The target is a flavin reductase family protein from Streptomyces.

Target sequence: MSGPTALHAPAAQAVTQEAFKSAFAQLPTGVTVVTTSTPSGQDSRGMTASAVCSLSLDPLMALVCLSNHSRTLAGIQANGAFALNLLRHDQAAIAQRFADARISQDDRFARTRHHQADALPVLSDALAWLTCQVADMHPGGDHTIVTAAVRSIGSGNSPTGGRPLVWHSRAFTTLT

Starting minibinder sequence: MSEELQDILHDFFDSFDNFSYQLGYLPLVEYFVEKMADKGDAELRELFIELISEFSPESRENALREFDEYMANR

Predicted complex (target, then binder):
Amino acid sequence: MSGPTALHAPAAQAVTQEAFKSAFAQLPTGVTVVTTSTPSGQDSRGMTASAVCSLSLDPLMALVCLSNHSRTLAGIQANGAFALNLLRHDQAAIAQRFADARISQDDRFARTRHHQADALPVLSDALAWLTCQVADMHPGGDHTIVTAAVRSIGSGNSPTGGRPLVWHSRAFTTLT
Amino acid sequence: MSEELQDILHDFFDSFDNFSYQLGYLPLVEYFVEKMADKGDAELRELFIELISEFSPESRENALREFDEYMANR
Repeated sequence: MSGPTALHAPAAQAVTQEAFKSAFAQLPTGVTVVTTSTPSGQDSRGMTASAVCSLSLDPLMALVCLSNHSRTLAGIQANGAFALNLLRHDQAAIAQRFADARISQDDRFARTRHHQADALPVLSDALAWLTCQVADMHPGGDHTIVTAAVRSIGSGNSPTGGRPLVWHSRAFTTLT
Repeated sequence: MSEELQDILHDFFDSFDNFSYQLGYLPLVEYFVEKMADKGDAELRELFIELISEFSPESRENALREFDEYMANR
């Protein structure tokens, strides 16, 4: 690990994992839960993810980047489909639940309102949800980039309006 | 690696997308030490090295440094 010396006021830092983390902590991102079913049909899987974006209008596509060690990624590979559940500003507890390794997949879903769309679990109260059919998978270092065609779009009922949940500066927050 | 270590690794990475890498390896270290709480310090270190054995060399070095710092301060 190294950085610029104290005698220099540099325009740029050394490229290290610490500098990378610091730079991306400044980029606010929307928060999602990615969901799928396993090939056995026994289990729903889901995890909190922020590496998501719209990809294409023609055809309608999105992408998500997931760790190569993720069982949810393995499930998406086997199933060929997944859903993106965009979270609302008041759903940090759901984001925390699906980000907590100490909470089993069964408990995550048992404590979260969900239903089936296109044979995929979707979170019923999400700001929006999109069901996706995998188009391709690309290596991205220690992650896989999953590109997908969007099949269906829906939303939950929201009595408080539609502000998103945001991840910024290592915390869940809201737009102000 | 053993099934127990494989489960620790895959359960951890199935619960937090760290694409942003904002938290470093400390959350993995904390989770691992919690799950292996019945082991002594030397054994924990050997098992953690095995847990991260398929990471890149730079990632292994960083994760092990964070492990050693965590163990020194607990």

All structures and binding outcomes here are computed by a structure prediction model, and none is measured in an experiment.

## Mutant 1: S15D/E58V

On the binder's first helix, S15 lies against target A99, D100 and A101 and hydrogen-bonds to the backbone there, while binder E58 rests on target Q17. After S15D/E58V, the predicted interface is plausibly less stable, so the starting design remains the current lead.

D15 gains a salt bridge to target R108 but loses the backbone bond to A99, and V58 hardly reaches Q17. Burying a charge at position 15 may cost more than the bridge repays, though either mutation could be responsible.

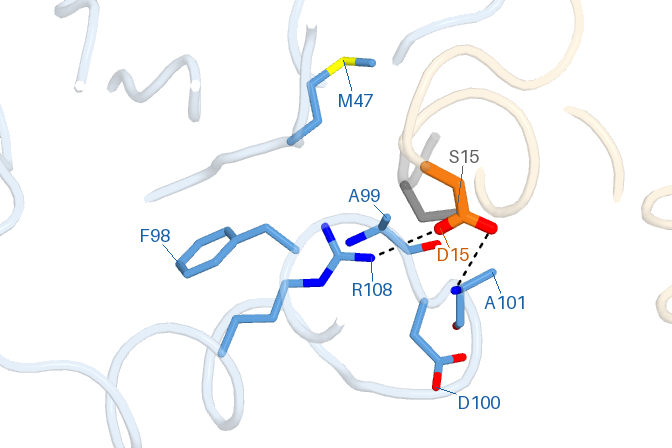
S15D beside target A99, D100, A101 and R108, with the old side chain gray, the new one orange and target residues blue. These views use one predicted model apiece and draw its polar contacts as dashes; the text goes by what most predictions agree on, which may be fewer bonds.

## Mutant 2: H10W/Q22Y

Binder H10 touches target H69 and R71 and hydrogen-bonds to the H69 backbone. Binder Q22 hydrogen-bonds to target W167 and the backbones of F24 and R170. Computationally, H10W/Q22Y binds less well than the current lead and is dropped.

Both new rings find surfaces to lie on, but those side-chain hydrogen bonds disappear. Aromatic bulk seems a poor substitute for well-placed polar groups.

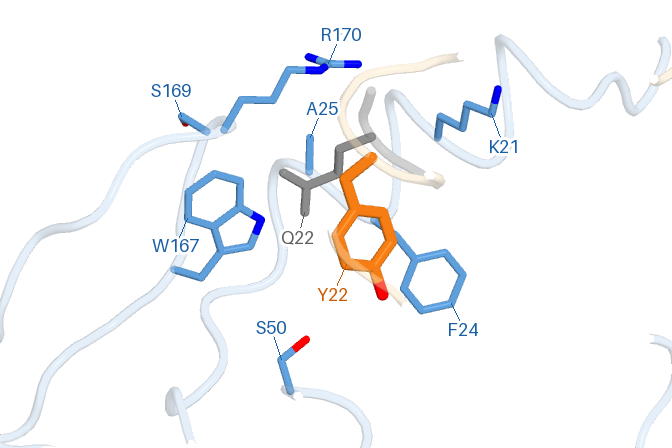
Q22Y among target F24, A25, W167 and R170.

## Mutant 3: D7E/F13Y

Binder D7 forms a salt bridge with target R71, and binder F13 covers target S67 and H69. Here D7E/F13Y keeps predicted binding about steady, and the lead is unchanged.

Y13 keeps the same neighbors, while E7 loses the bridge. That bridge may be dispensable because binder D11 also pairs with R71.

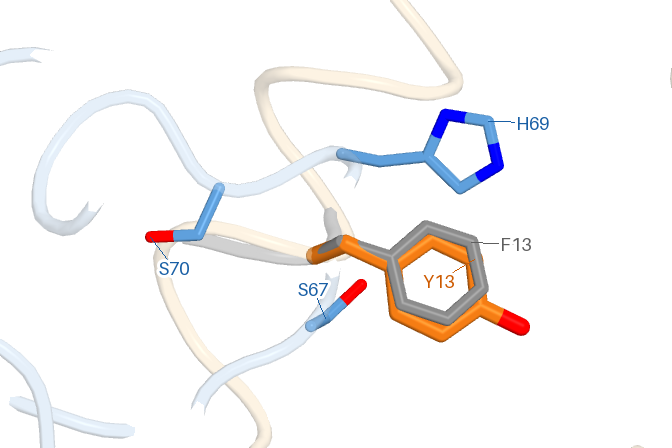
F13Y next to target S67, H69 and S70.

## Mutant 4: N18Q/E34W

Binder N18 only grazes target H143, while binder E34 lies against target R102 and forms a salt bridge with it. In the calculations, N18Q/E34W appears to boost binding, and this mutant becomes the current lead.

The longer Q18 reaches target A51, and W34 stays against R102 without the charge pair. Tryptophan's broad face often suits arginine, which may help, but the two contributions cannot be separated.

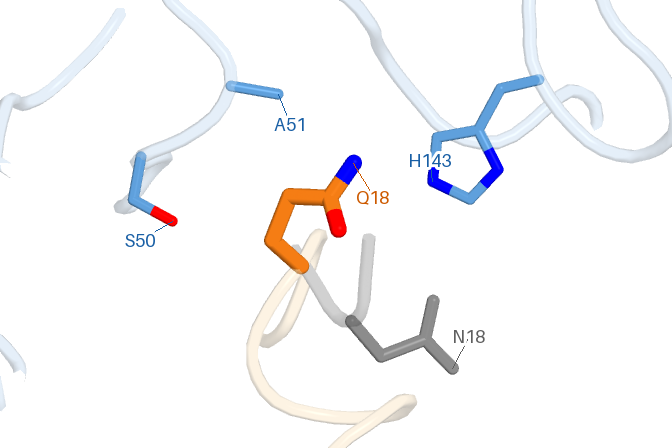
N18Q near target S50, A51 and H143.

## Mutant 5: Q18F/F19A

In the current lead, Q18 touches target A51, and binder F19 sits against target T48, S50, W167 and F172. The predicted verdict on Q18F/F19A is steady binding, and neither mutation is kept.

F18 finds no lasting contact, and A19 merely brushes W167. The contacts do not explain why losing so much packing costs so little.

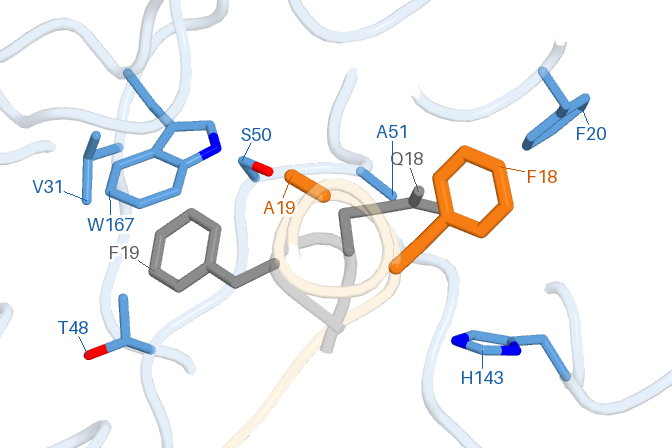
Q18F/F19A with target T48, S50, A51 and W167.

## Mutant 6: D14N/S15L

Binder D14 hydrogen-bonds to target S70, T72 and Q105 and to the backbones of R71 and T72. Its neighbor S15 lies against target A99, D100 and A101. After D14N/S15L, the modelled interface is plausibly far less stable than the current lead's, and the mutant is discarded.

The model cannot place this binder reliably, so its contacts are unknown. Asparagine removes a charge suited to a cluster of hydrogen-bond donors, and leucine may be too large for its site. Either could account for the loss.

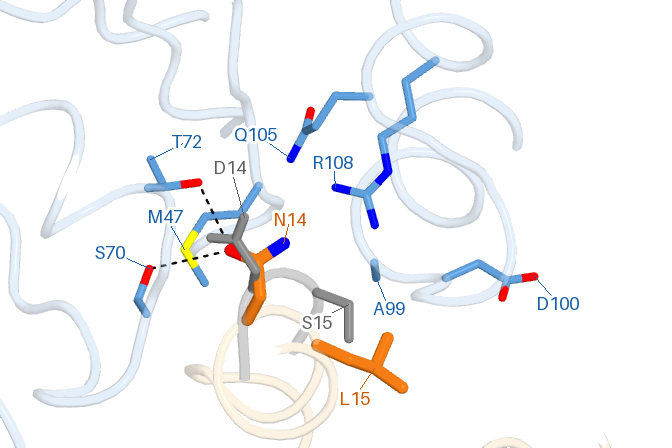
D14N/S15L with target S70, T72, A99, Q105 and R108.

## Mutant 7: Q22N/S59D

Binder Q22 hydrogen-bonds to target W167 and the F24 backbone, and binder S59 to target Q17. The binder carrying Q22N/S59D is computed to bind far less well than the current lead, which stays.

N22 keeps its packing but loses both side-chain bonds, probably because it is a carbon shorter. D59 still bonds to Q17, although binder N62 no longer does. Together with mutant 2, this points to a need for glutamine at 22, though neither mutant isolates it.

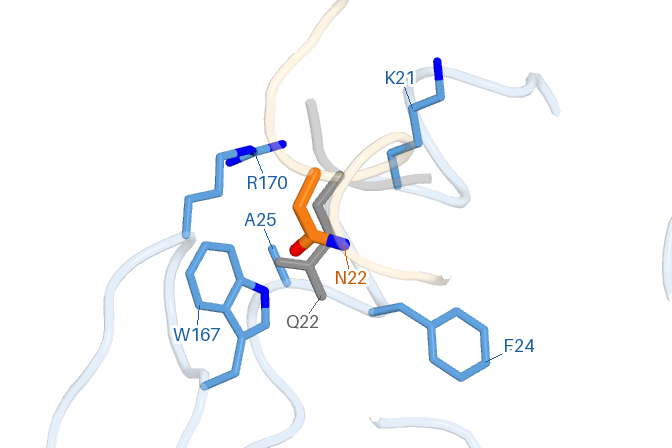
Q22N beside target F24, A25, W167 and R170.

## Mutant 8: E46K

E46, on the binder's fourth helix, has no consistent contact with the target. Here E46K leaves predicted binding essentially level and is not carried forward.

K46 also finds no partner, which probably explains why reversing the charge matters little. Some packing by binder residues 17 to 19 lapses without evident cost.

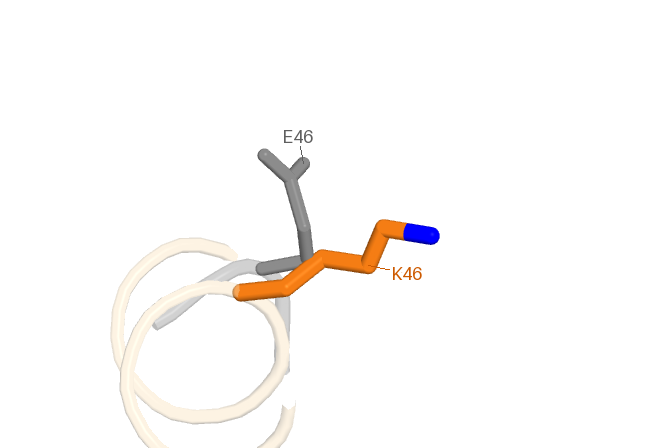
E46K, with no target residue near enough to be drawn.

## Mutant 9: Q18R/E58K

Binder Q18 rests on target A51, while binder E58 touches target Q17 and hydrogen-bonds to its backbone. According to the model, Q18R/E58K appears to compromise binding, so the current lead stands.

R18 only skims target F24, S50 and A51, and K58 lets go of the target. Binder D17 and F19 lose some packing, and binder Q22 loses its bond to F24. A long, charged residue at 18 may unsettle the second helix, but the loss at 58 could matter too.

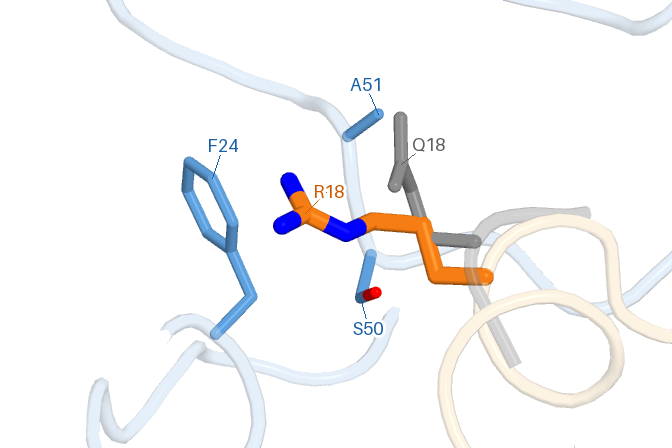
Q18R near target F24, S50 and A51.

## Mutant 10: Y21R/N62T

Binder Y21 hydrogen-bonds to target D142 and H143, and binder N62 to target Q17. The computed verdict on Y21R/N62T is little change in binding, and the current lead is retained.

R21 forms a salt bridge with D142 and lies against H143, whereas T62 scarcely reaches Q17. Binder residues 14 to 17 gain some contacts and lose others, so the effects may roughly cancel.

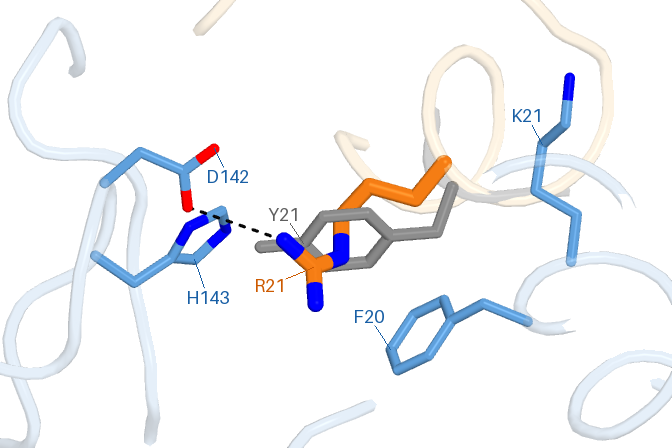
Y21R alongside target F20, K21, D142 and H143.

## Mutant 11: S15G/S20T

Binder S15 sits against target A99, D100 and A101, while binder S20 has no regular partner on the target. After S15G/S20T, the predicted interface is plausibly more stable, and both mutations join the current lead.

G15 lightly touches target M47, T48, F98, A99 and R108, and T20 remains out of contact. Binder F16 gains packing against T48 as binder Q18 and F19 lose some of theirs. Removing the side chain at 15 may let the backbone settle closer. That would fit the setbacks with aspartate and leucine, although a contribution from T20 cannot be excluded.

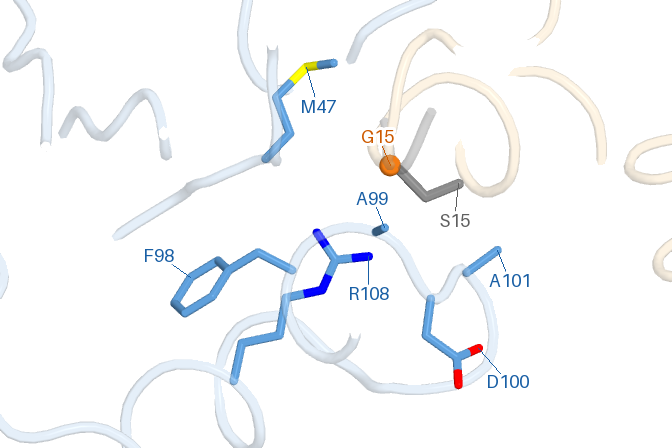
S15G among target M47, F98, A99 and R108.

## Mutant 12: Y21V/L23F

Binder Y21 now only brushes target K21, and binder L23 leans on target R170. Computationally, Y21V/L23F binds comparably to the current lead and is not adopted.

V21 meets target F20, and F23 spans target W167 and R170. Binder D17 and Q18 gain contacts, while binder Q22 loses target A25. Additional contacts evidently need not improve the prediction.

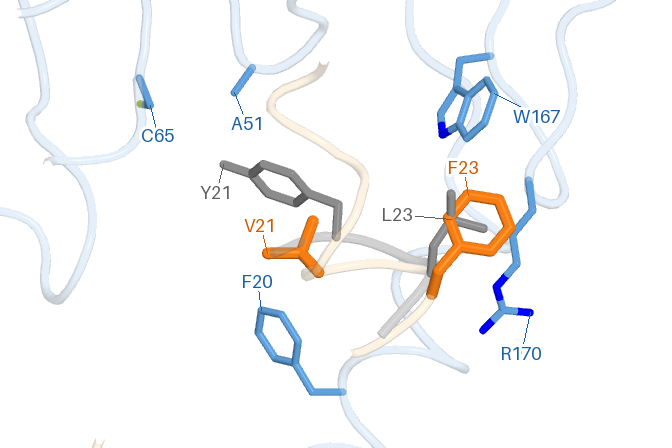
Y21V/L23F with target F20, W167 and R170.

## Mutant 13: Y21L

Binder Y21, with its glancing contact to target K21, now changes alone. Here Y21L raises predicted binding and enters the current lead.

L21 nestles against target H143. Binder Q18 gains target W167 and binder F55 gains target H69, while binder E58 leaves target Q17. Leucine may fit this spot better than the bulkier tyrosine. Greasiness or touching H143 seems insufficient in itself, since the valine and arginine mutants, each with a second mutation, bring no gain.

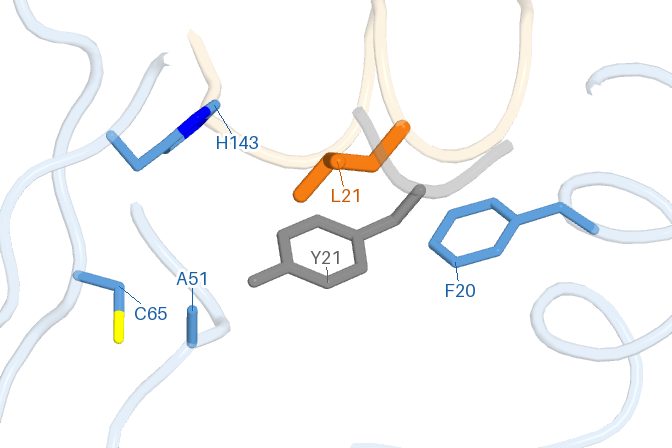
Y21L near target F20, A51, C65 and H143.

## Mutant 14: D17F

At the start of the binder's second helix, D17 touches target A49, hydrogen-bonds to the backbones of target S50 and A51, and pairs its own backbone with that of target T48. In the prediction, D17F appears to compromise binding severely, and the current lead stays.

F17 makes only faint contact with target M47. Binder G15 also loses a backbone bond to T48, and binder F16 comes away from T48 and A49. A phenyl ring cannot replace aspartate's hydrogen bonds, and its bulk probably displaces the neighboring residues.

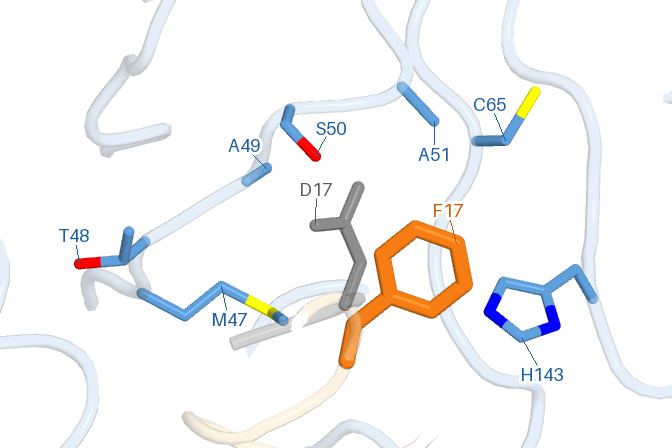
D17F beside target M47, T48, A49, S50 and A51.

## Mutant 15: D7E/D17M

Binder D7 pairs with target R71, while binder D17 holds the target stretch from T48 to A51. The predicted verdict on D7E/D17M is much weaker binding than the current lead's, and the mutant is set aside.

E7 loses the salt bridge. M17 lies against target M47, L66, S67 and H143, but the hydrogen bonds of D17 vanish, as does the bond from binder G15 to T48. Because D7E is tolerated in mutant 3, D17M is the likelier cause, suggesting that nonpolar packing cannot replace this polar anchor.

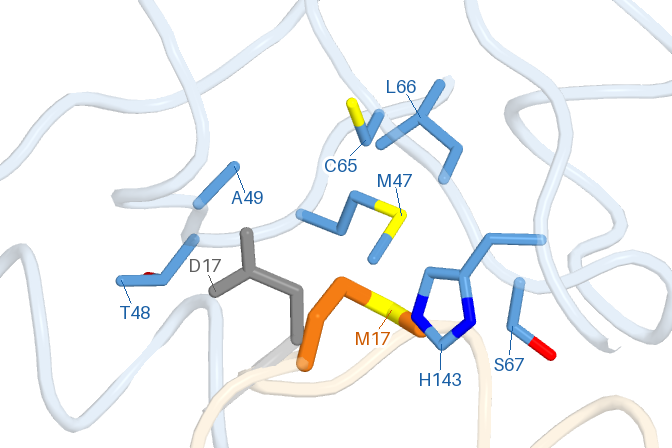
D17M among target M47, L66, S67 and H143.

## The final design

The best design overall is mutant 13, which carries S15G/N18Q/S20T/Y21L/E34W relative to the start. It is predicted to bind far better than the starting design, and its interface is modelled with confidence.

Final sequence: MSEELQDILHDFFDGFDQFTLQLGYLPLVEYFVWKMADKGDAELRELFIELISEFSPESRENALREFDEYMANR

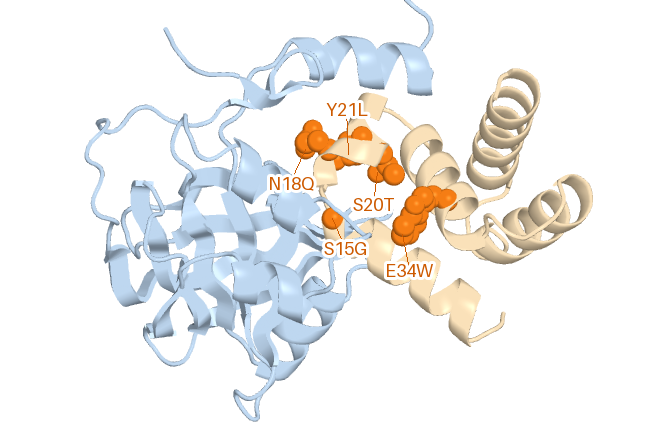
The final complex, with the target pale blue, the binder pale orange and side chains that differ from the start as orange spheres.

## What the target wants

The predictions favor a binder anchored by precisely placed polar groups. Aspartate at 14 bonds to target S70, R71, T72 and Q105, aspartate at 17 to the backbone of target S50 and A51, and glutamine at 22 to target F24 and W167. The evidence is cleanest for position 17, the only one of these mutated alone.

Around these anchors, the predictions favor a close fit: glycine at 15 against target T48 and leucine at 21 against target H143. Binder F16, never mutated, spreads over a target patch that includes A49, W167 and F172. Glutamine at 18 and tryptophan at 34 help as a pair, and glycine at 15 shares its credit with threonine at 20. Binder positions 7, 13, 19, 23, 46 and 62 tolerate the substitutions tried in at least one mutant.

Above all, the predictions argue against hydrophobic replacements at 17. On the evidence of double mutants, they also disfavor larger side chains at 15, positive charges at 18 and 58 together, and even conservative-looking changes to the binder's D14 or Q22.